The target is a DUF4304 domain-containing protein from Bacillaceae, possibly a single domain of it: MLLKGVFMDIKEFKKFVDEVLLANGMKKRRSNYYFDNEDIISVLGLQKTSYTNGYYLNLSYVIKDLNTKEISNYTNGNIRLSFKFKYNRKLTDLIEIHNVEKELLIEQFDKNINKYILSIKSISDLQKLLKKEPELLFHTTLETKKFLDID

The starting design is a 70-residue minibinder: SNLSEEEIEAAKKELQKQEDILRALDNELAEKWKEYKKDPTEEAKAILEELEVLIDETVAKIDAIEDILN

The two are predicted to dock like this:
């Protein structure tokens, strides 16, 4: 039997995501969560995969000085990335909620929220993150890379 | 708008598909950036710009579907 620990079902998981993001000062609009700061708006969306009962936590940063478009969801940011979760010494952006114990999932969310949302308020914060961990970034535009002076 | 349950489910499935496509395009862009960084030719730059166009088109589709569902 794989299930000695406590696991969330889908309903519990969605409720947990909603509650933890709001408790950390994000504001919900439609299906996305926003953390608005001086330079940066962090936008987080929950995406169910079409292949499995897995989920991604898709994050984007909207750089206010670059943004000329209306922001309606996480895809509209200047930079997109995903929360990273560590299970059994493997790093993944895919959450298969039936494979992760509840306490570990809570811990991983807290770590990601602090590292990628609460700690990222200014252009300088974002530059430091991306220079330290360039492998986390899988989408940005040429314009954004130039603005942030990153490779 | 008065969408039927069938139309809502179809829109949700299309959203999942477009989000998966966007993820694939983002991954391809990241790989082509690595290639461009190693050898910054005009051809490699054109590939990046082409991917950015495809990405913008996919984002526009997602925005439209989100508007339908909300």
């Amino acid at each position: 039997m794989l299930l000695k620990g406590v696991f969330m079902d889908i309903k519990e998981f969605k409720k947990f995501v909603d509650e933890v993001l709001l408790a950390n000062g994000m504001k919900k609009r439609r299906s996305n969560y926003y953390f608005d700061n001086e330079d940066i708006i962090s936008v987080l969306g929950l995406q169910k995969t079409s292949y499995t009962n897995g989920y991604y936590l898709n994050l984007s940063y909207v750089i206010k000085d670059l943004n000329t478009k209306e922001i309606s969801n996480y895809t509209n940011g200047n930079i997109r990335l995903s929360f990273k979760f560590k299970y059994n010494r493997k790093l993944t952006d895919l959450i298969e909620i039936h494979n992760v114990e509840k306490e570990l999932l809570i811990e991983q969310f807290d770590k990601n929220i602090n590292k990628y949302i609460l700690s990222i308020k200014s252009i300088s914060d974002l530059q430091k993150l991306l220079k330290k961990e360039p492998e986390l970034l899988f989408h940005t535009t040429l314009e954004t890379k130039k603005f942030l002076d990153i490779d | 708008s008065n969408l039927s349950e069938e139309e809502i489910e179809a829109a949700k499935k299309e959203l999942q598909k477009q989000e998966d496509i966007l993820r694939a395009l983002d991954n391809e862009l990241a790989e082509k950036w690595k290639e461009y960084k190693k050898d910054p030719t005009e051809e490699a730059k054109a590939i990046l710009e082409e991917l950015e166009v495809l990405i913008d088109e996919t984002v526009a589709k997602i925005d439209a579907i989100e508007d339908i569902l909300n």

The binder lays two helices across the site. The first crosses the target's strands near Gln47, Tyr56 and Arg80 and reaches a helical patch around Phe138 and Leu142. The second runs back along the target loop from Ser72 to Asn76, ending near target Arg30.

Structures and outcomes here all come from computation, with no assay behind them. Each variant is compared with the template, the best design up to that point, and every mutated residue belongs to the binder.

## Position 52

Glu52, in the second helix, rests against target Thr141 and hydrogen-bonds to the backbone of target Leu142. Does aspartate in place of Glu52 improve predicted binding?

Result: No, it is on a par, and the template stays. The shorter side chain makes no lasting target contact, which suggests that glutamate's contacts here contribute little.

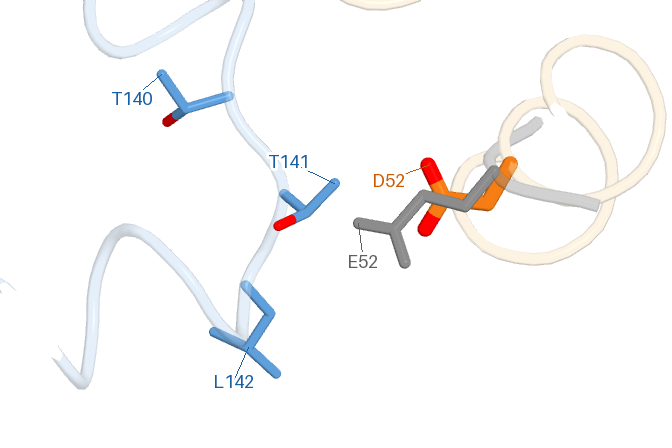
Aspartate in place of Glu52 near target Thr140, Thr141 and Leu142, with the old side chain gray, the new one orange and target residues blue. Dashes in these pictures mark polar contacts in a single prediction; some don't hold up in repeat predictions, and the text doesn't count them.

## Positions 26, 67 and 70

Asp26 forms a salt bridge with target Arg80. Asp67 forms one with target Arg30, which Asn70 also touches. Do serine in place of Asp26, glutamate in place of Asp67 and leucine in place of Asn70 damage predicted binding?

Result: They do, severely, and all are dropped. The binder can no longer be placed reliably. Removing the charge facing Arg80 is a plausible cause, but this variant cannot separate the mutations.

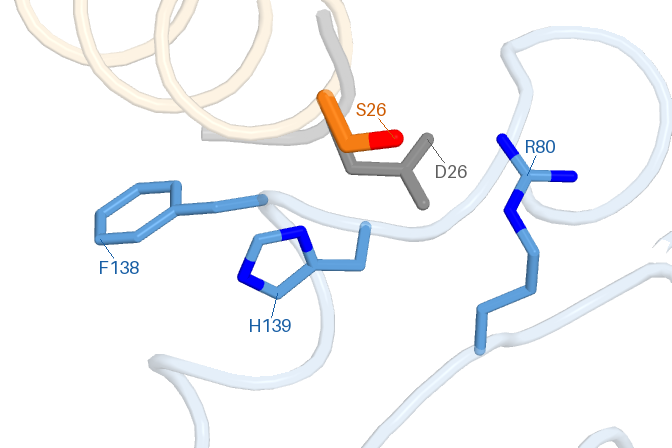
Serine in place of Asp26, with target Arg80, Phe138 and His139.

## Positions 23, 37 and 66

Arg23 lies against target Tyr56, hydrogen-bonds to target Asn58 and Ser82, and pairs with target Asp93. Lys37 has no lasting contact, and Glu66 grazes target Arg30, Ser31 and Asn73. With glutamate in place of Arg23, methionine in place of Lys37 and leucine in place of Glu66, would the modelled grip loosen?

Result: Yes, drastically, leaving no trustworthy binding arrangement. The template stays. Reversing the charge beside Asp93 is the likeliest explanation, though the other mutations may contribute.

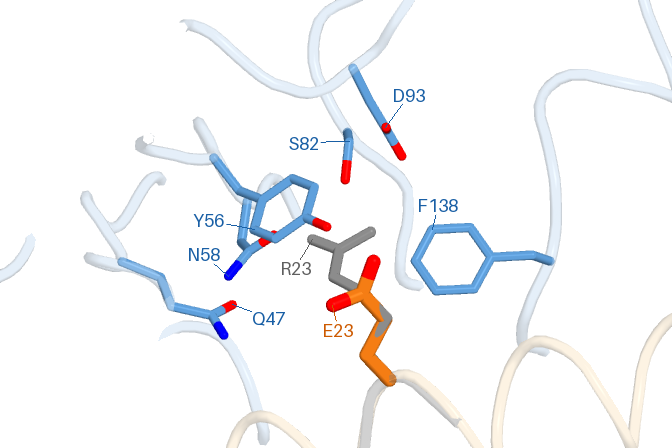
Glutamate in place of Arg23, overlaid on the template's pose, with target residues including Tyr56, Asn58, Ser82 and Asp93.

## Position 70

Asn70, the binder's last residue, leans on target Arg30. Is a variant with histidine in place of Asn70 predicted to bind worse than the template?

Result: No, it does better and becomes the template. Histidine touches the same arginine. Its ring might offer a broader surface, but the contacts don't explain the gain.

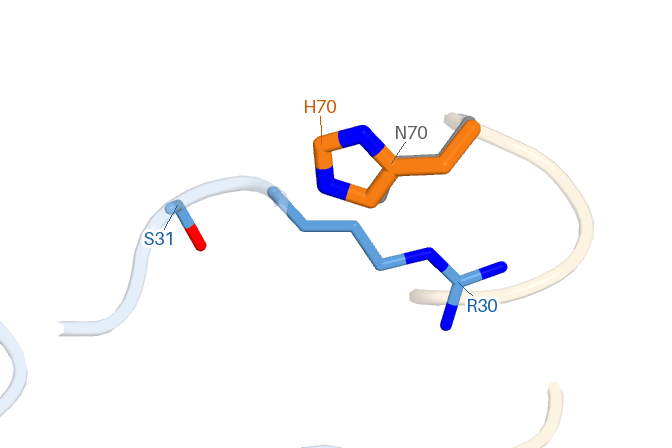
Histidine in place of Asn70, with target Arg30 and Ser31.

## Position 37

Lys37, in the first helix, now just brushes target Asp151. Does tyrosine in place of Lys37 improve predicted binding?

Result: Yes, and the mutation is carried forward. Tyrosine settles against target Phe138 and hydrogen-bonds to target Lys145. Elsewhere, binder Lys45 meets target Leu142, while binder Leu22 leaves target Arg80. An aromatic ring probably suits the hydrophobic Phe138 better than a flexible, charged lysine does.

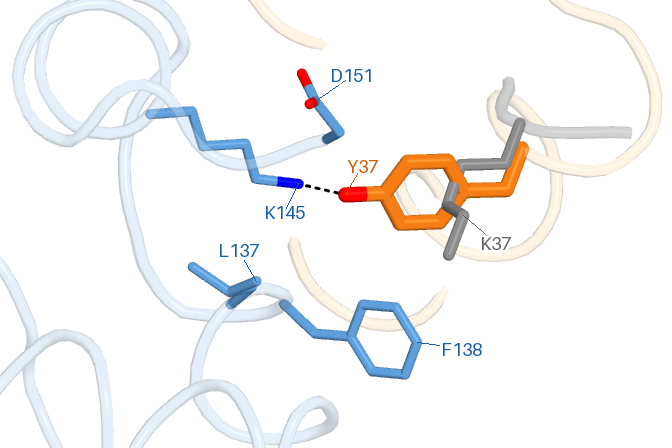
Tyrosine in place of Lys37, with target Leu137, Phe138, Lys145 and Asp151.

## Positions 16, 55 and 59

Gln16 touches target Ser50, Ile55 skims target Arg80, and Val59 sits against target Thr75. Do glutamate in place of Gln16, tyrosine in place of Ile55 and alanine in place of Val59 harm predicted binding?

Result: They don't; it improves, and all three enter the template. Glu16 stays against Ser50, while Ala59 hardly reaches Thr75. Tyr55 lies along Arg80 and hydrogen-bonds to the Thr75 backbone, possibly using room freed by alanine.

The first helix adjusts too. Asp26 and Ala30 engage target His139 as Leu29 leaves it, and Glu19 gains a backbone hydrogen bond with target Gln47. Trp33 and Tyr37 lose their hydrogen bonds to target Thr140 and Lys145, respectively. No single mutation can take the credit.

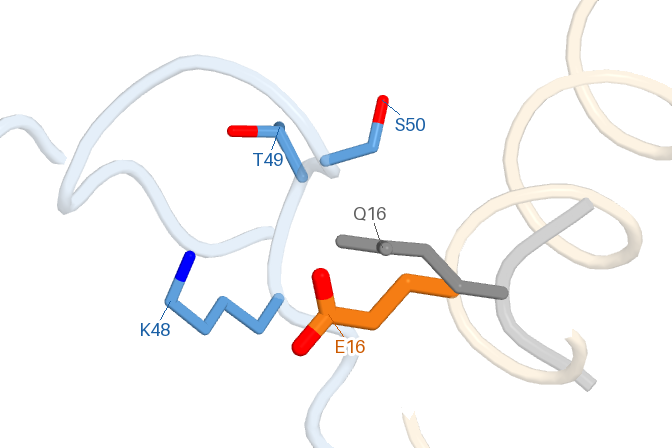
Glutamate in place of Gln16, with target Lys48, Thr49 and Ser50.

## Position 66

Glu66 now hydrogen-bonds to target Ser31 and Asn73. Would aspartate in place of Glu66 loosen the modelled grip?

Result: No, it stays about the same, and the template keeps glutamate. Aspartate trades those bonds for a salt bridge with target Arg30, while binder Tyr37 picks up target Asp151. This polar corner seems to offer a partner to an acid of either length.

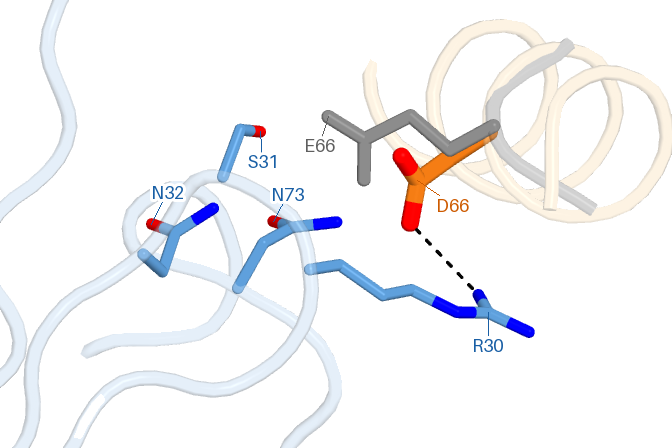
Aspartate in place of Glu66, with target Arg30, Ser31, Asn32 and Asn73.

## Position 63

Asp63 hydrogen-bonds to target Ser72 and Asn73. Is predicted binding worse with asparagine in place of Asp63?

Result: No, it is equivalent, and the template is unchanged. Asparagine keeps the bond to Asn73, and binder Tyr37 again touches target Asp151. The loop partners are uncharged, so hydrogen bonding probably matters more here than negative charge.

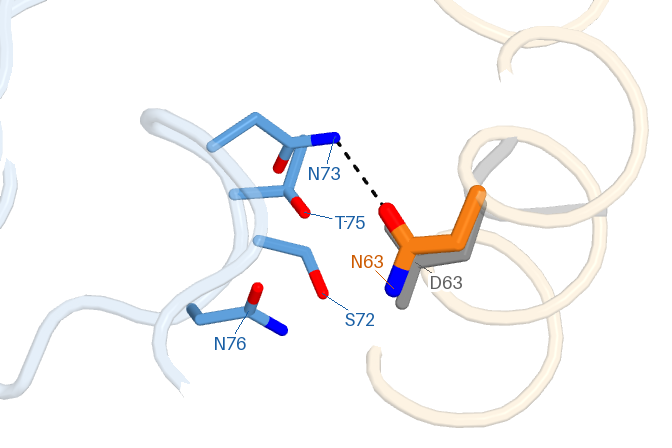
Asparagine in place of Asp63, with target Ser72, Asn73, Thr75 and Asn76.

## Position 22

Leu22, in the first helix, rests on target Thr75. Does phenylalanine in place of Leu22 improve predicted binding?

Result: No, it declines, so leucine stays. The ring touches target Tyr74 and Arg80 as well as Thr75, but binder Tyr55 and Glu66 lose their hydrogen bonds to the Thr75 backbone and target Asn73. The added bulk may crowd the second helix's fit against this loop, costing more than it adds.

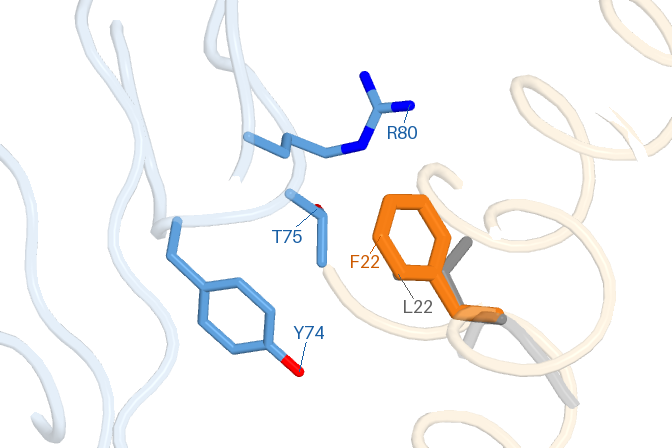
Phenylalanine in place of Leu22, with target Tyr74, Thr75 and Arg80.

## Positions 19, 30 and 63

Glu19 touches and hydrogen-bonds to target Gln47 and Tyr74. Ala30 nestles against target Phe138 and His139, and Asp63 bonds to target Ser72 and Asn73. Do leucine in place of Glu19, valine in place of Ala30 and asparagine in place of Asp63 damage predicted binding?

Result: They do, and the variant is set aside. Leu19 keeps its neighbors but loses the hydrogen bonds, Val30 keeps alanine's contacts, and Asn63 adds a bond to target Asn76. Binder Glu66 also loses its bond to target Ser31. Since Asn63 alone makes little difference, suspicion falls on lost polarity at 19 or extra bulk at 30.

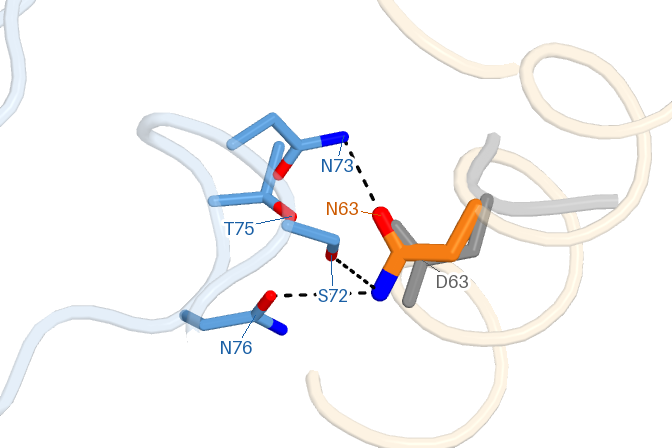
Asparagine in place of Asp63 in this combined variant, with target Ser72, Asn73, Thr75 and Asn76.

## Position 26

Asp26 pairs with target Arg80 and hydrogen-bonds to target His139. Would glutamate in place of Asp26 loosen the modelled grip?

Result: Yes, by a large margin, and aspartate stays. No dependable pose emerges, although the charge is unchanged. The extra carbon presumably puts the carboxylate in the wrong spot for these partners.

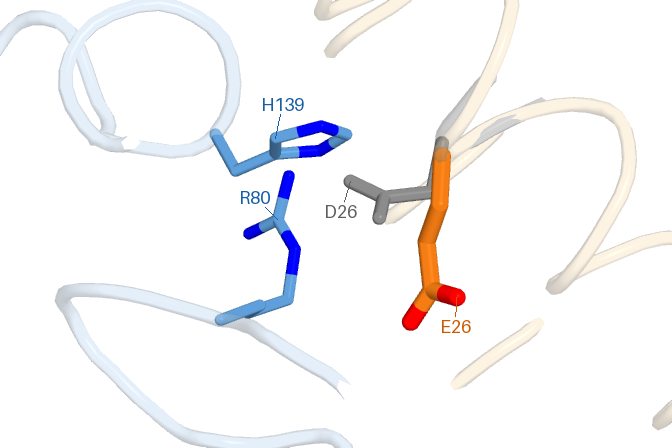
Glutamate in place of Asp26, overlaid on the template's pose, with target Arg80 and His139.

## Position 70 again

His70 touches target Arg30. Is the variant with asparagine in place of His70, restoring the starting residue, predicted to bind worse?

Result: No, it is about equal, and the template keeps histidine. Asparagine touches Arg30 too. Histidine's earlier advantage does not show in this background, so it is weak evidence of a real preference.

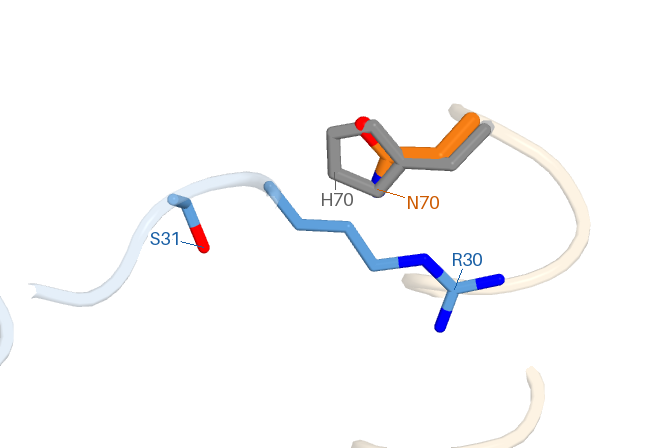
Asparagine in place of His70, with target Arg30 and Ser31.

## Position 37 again

Tyr37 lies against target Phe138. Does asparagine in place of Tyr37 improve predicted binding?

Result: No, it falls sharply, and tyrosine stays. Asparagine finds no lasting partner, the binder shifts on the target, and its Glu66 loses the bond to target Asn73. Together with the gain over lysine, this suggests that the ring helps hold the binder in position.

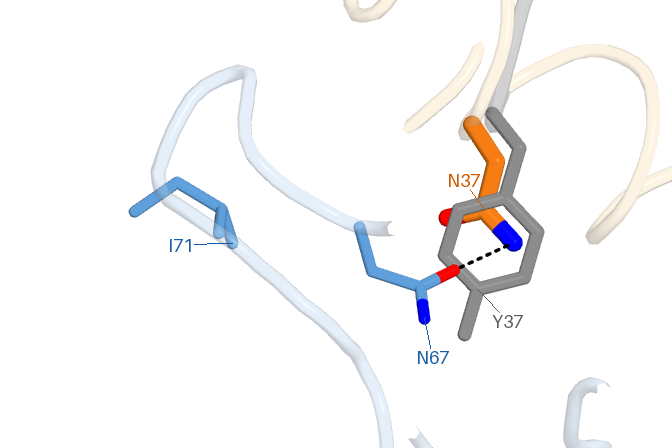
Asparagine in place of Tyr37, with the old binder overlaid on the new pose and target Asn67 and Ile71 drawn.

## Positions 29, 47 and 66

Leu29 grazes target Arg80 and Phe138, Ile47 has no lasting target contact, and Glu66 bonds to target Ser31 and Asn73. Do tyrosine in place of Leu29, alanine in place of Ile47 and aspartate in place of Glu66 harm predicted binding?

Result: They don't; it holds steady, and none is adopted. Tyr29 meets target His139 and hydrogen-bonds to the backbone of target Thr140. Ala47 makes no contact, and Asp66 again pairs with target Arg30. The new contacts bring no net gain, though opposing effects could be cancelling.

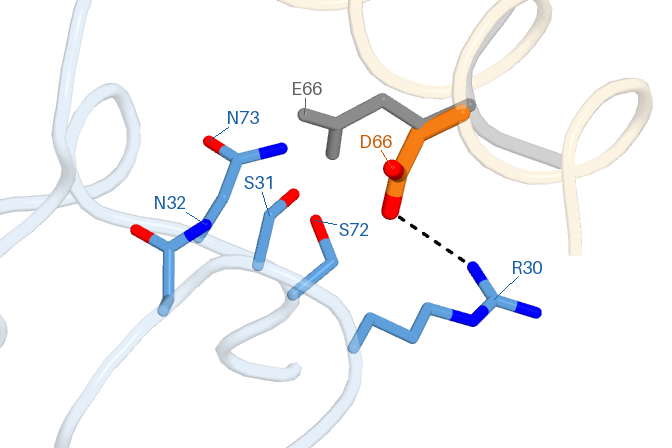
Aspartate in place of Glu66 in this combined variant, with target Arg30, Ser31, Asn32, Ser72 and Asn73.

## Position 55

Tyr55 lies along target Arg80 and hydrogen-bonds to the backbone of target Thr75. Would aspartate in place of Tyr55 loosen the modelled grip?

Result: Yes, and the template keeps tyrosine. Aspartate forms a salt bridge with Arg80 but gives up the Thr75 bond. Binder Asp26 and Ala30 lose target His139, and Glu19 loses its backbone bond with target Gln47. Arg80 already has an acidic partner in Asp26, so a ring that also reaches the loop is probably more useful.

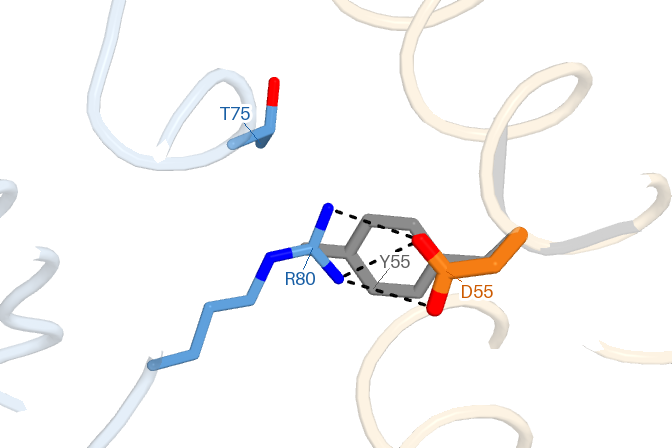
Aspartate in place of Tyr55, with target Thr75 and Arg80.

## Position 49

Glu49, in the second helix, only brushes target Leu142. Is predicted binding worse with valine in place of Glu49?

Result: No, it is comparable, and the template stands. Valine makes the same glancing contact, apparently too peripheral for its hydrophobicity to help. Far away, binder Glu16 gains a salt bridge with target Lys48.

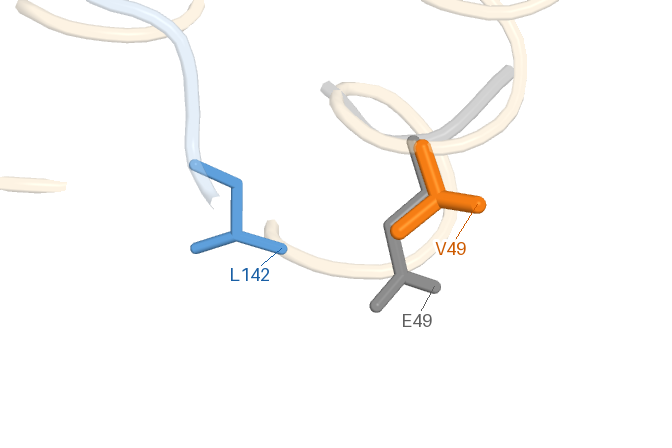
Valine in place of Glu49, with target Leu142.

## Position 26 again

Asp26 still links target Arg80 and His139. Does glycine in place of Asp26 improve predicted binding?

Result: No, it drops steeply, with no reliable placement of the binder, and aspartate stays. Glycine removes the side chain serving both partners and may also weaken the helix. With the glutamate and serine-containing variants, this points to a need for both aspartate's charge and its length.

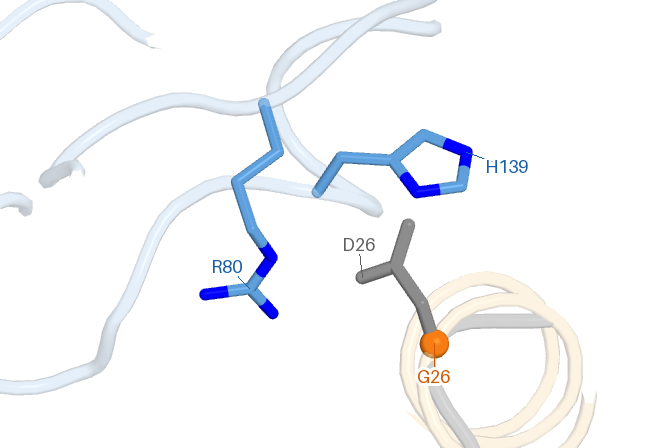
Glycine in place of Asp26, overlaid on the template's pose, with target Arg80 and His139.

## The final design

The best design overall is: SNLSEEEIEAAKKELEKQEDILRALDNELAEKWKEYYKDPTEEAKAILEELEVLYDETAAKIDAIEDILH

It carries Glu16, Tyr37, Tyr55, Ala59 and His70. Its interface is modelled with confidence, and it is predicted to bind far better than the starting design.

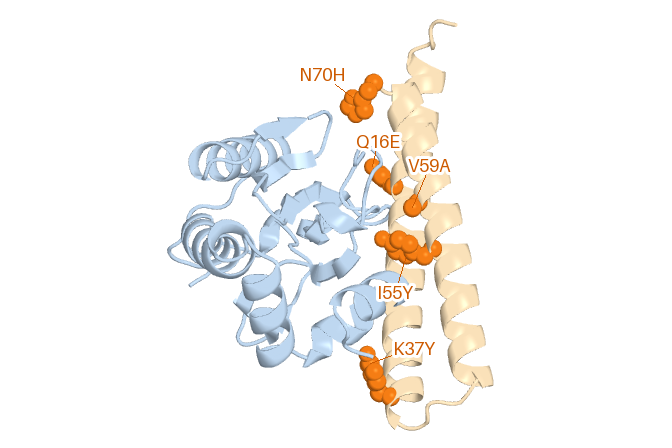
The final complex, with the target pale blue, the binder pale orange and side chains that differ from the start as orange spheres.

## What this target wants

The predictions favor aspartate at binder position 26, facing target Arg80 and His139, and tyrosine at 37, against target Phe138. At 55, tyrosine reaching target Arg80 and Thr75 does better than an acid. Arg23 opposite target Asp93, polar Glu19 beside target Tyr74 and small Ala30 also look worth keeping, though each is tested only in combination.

There is more freedom elsewhere on the binder. Either acid serves at 52 and 66, aspartate or asparagine at 63, and glutamate or valine at 49, while histidine's edge at 70 is uncertain.

The computed results argue against lengthening or removing the acid at 26, putting a short polar residue at 37, or enlarging Leu22 to phenylalanine. Added contacts are no guarantee of better predicted binding, especially when they disturb those already in place.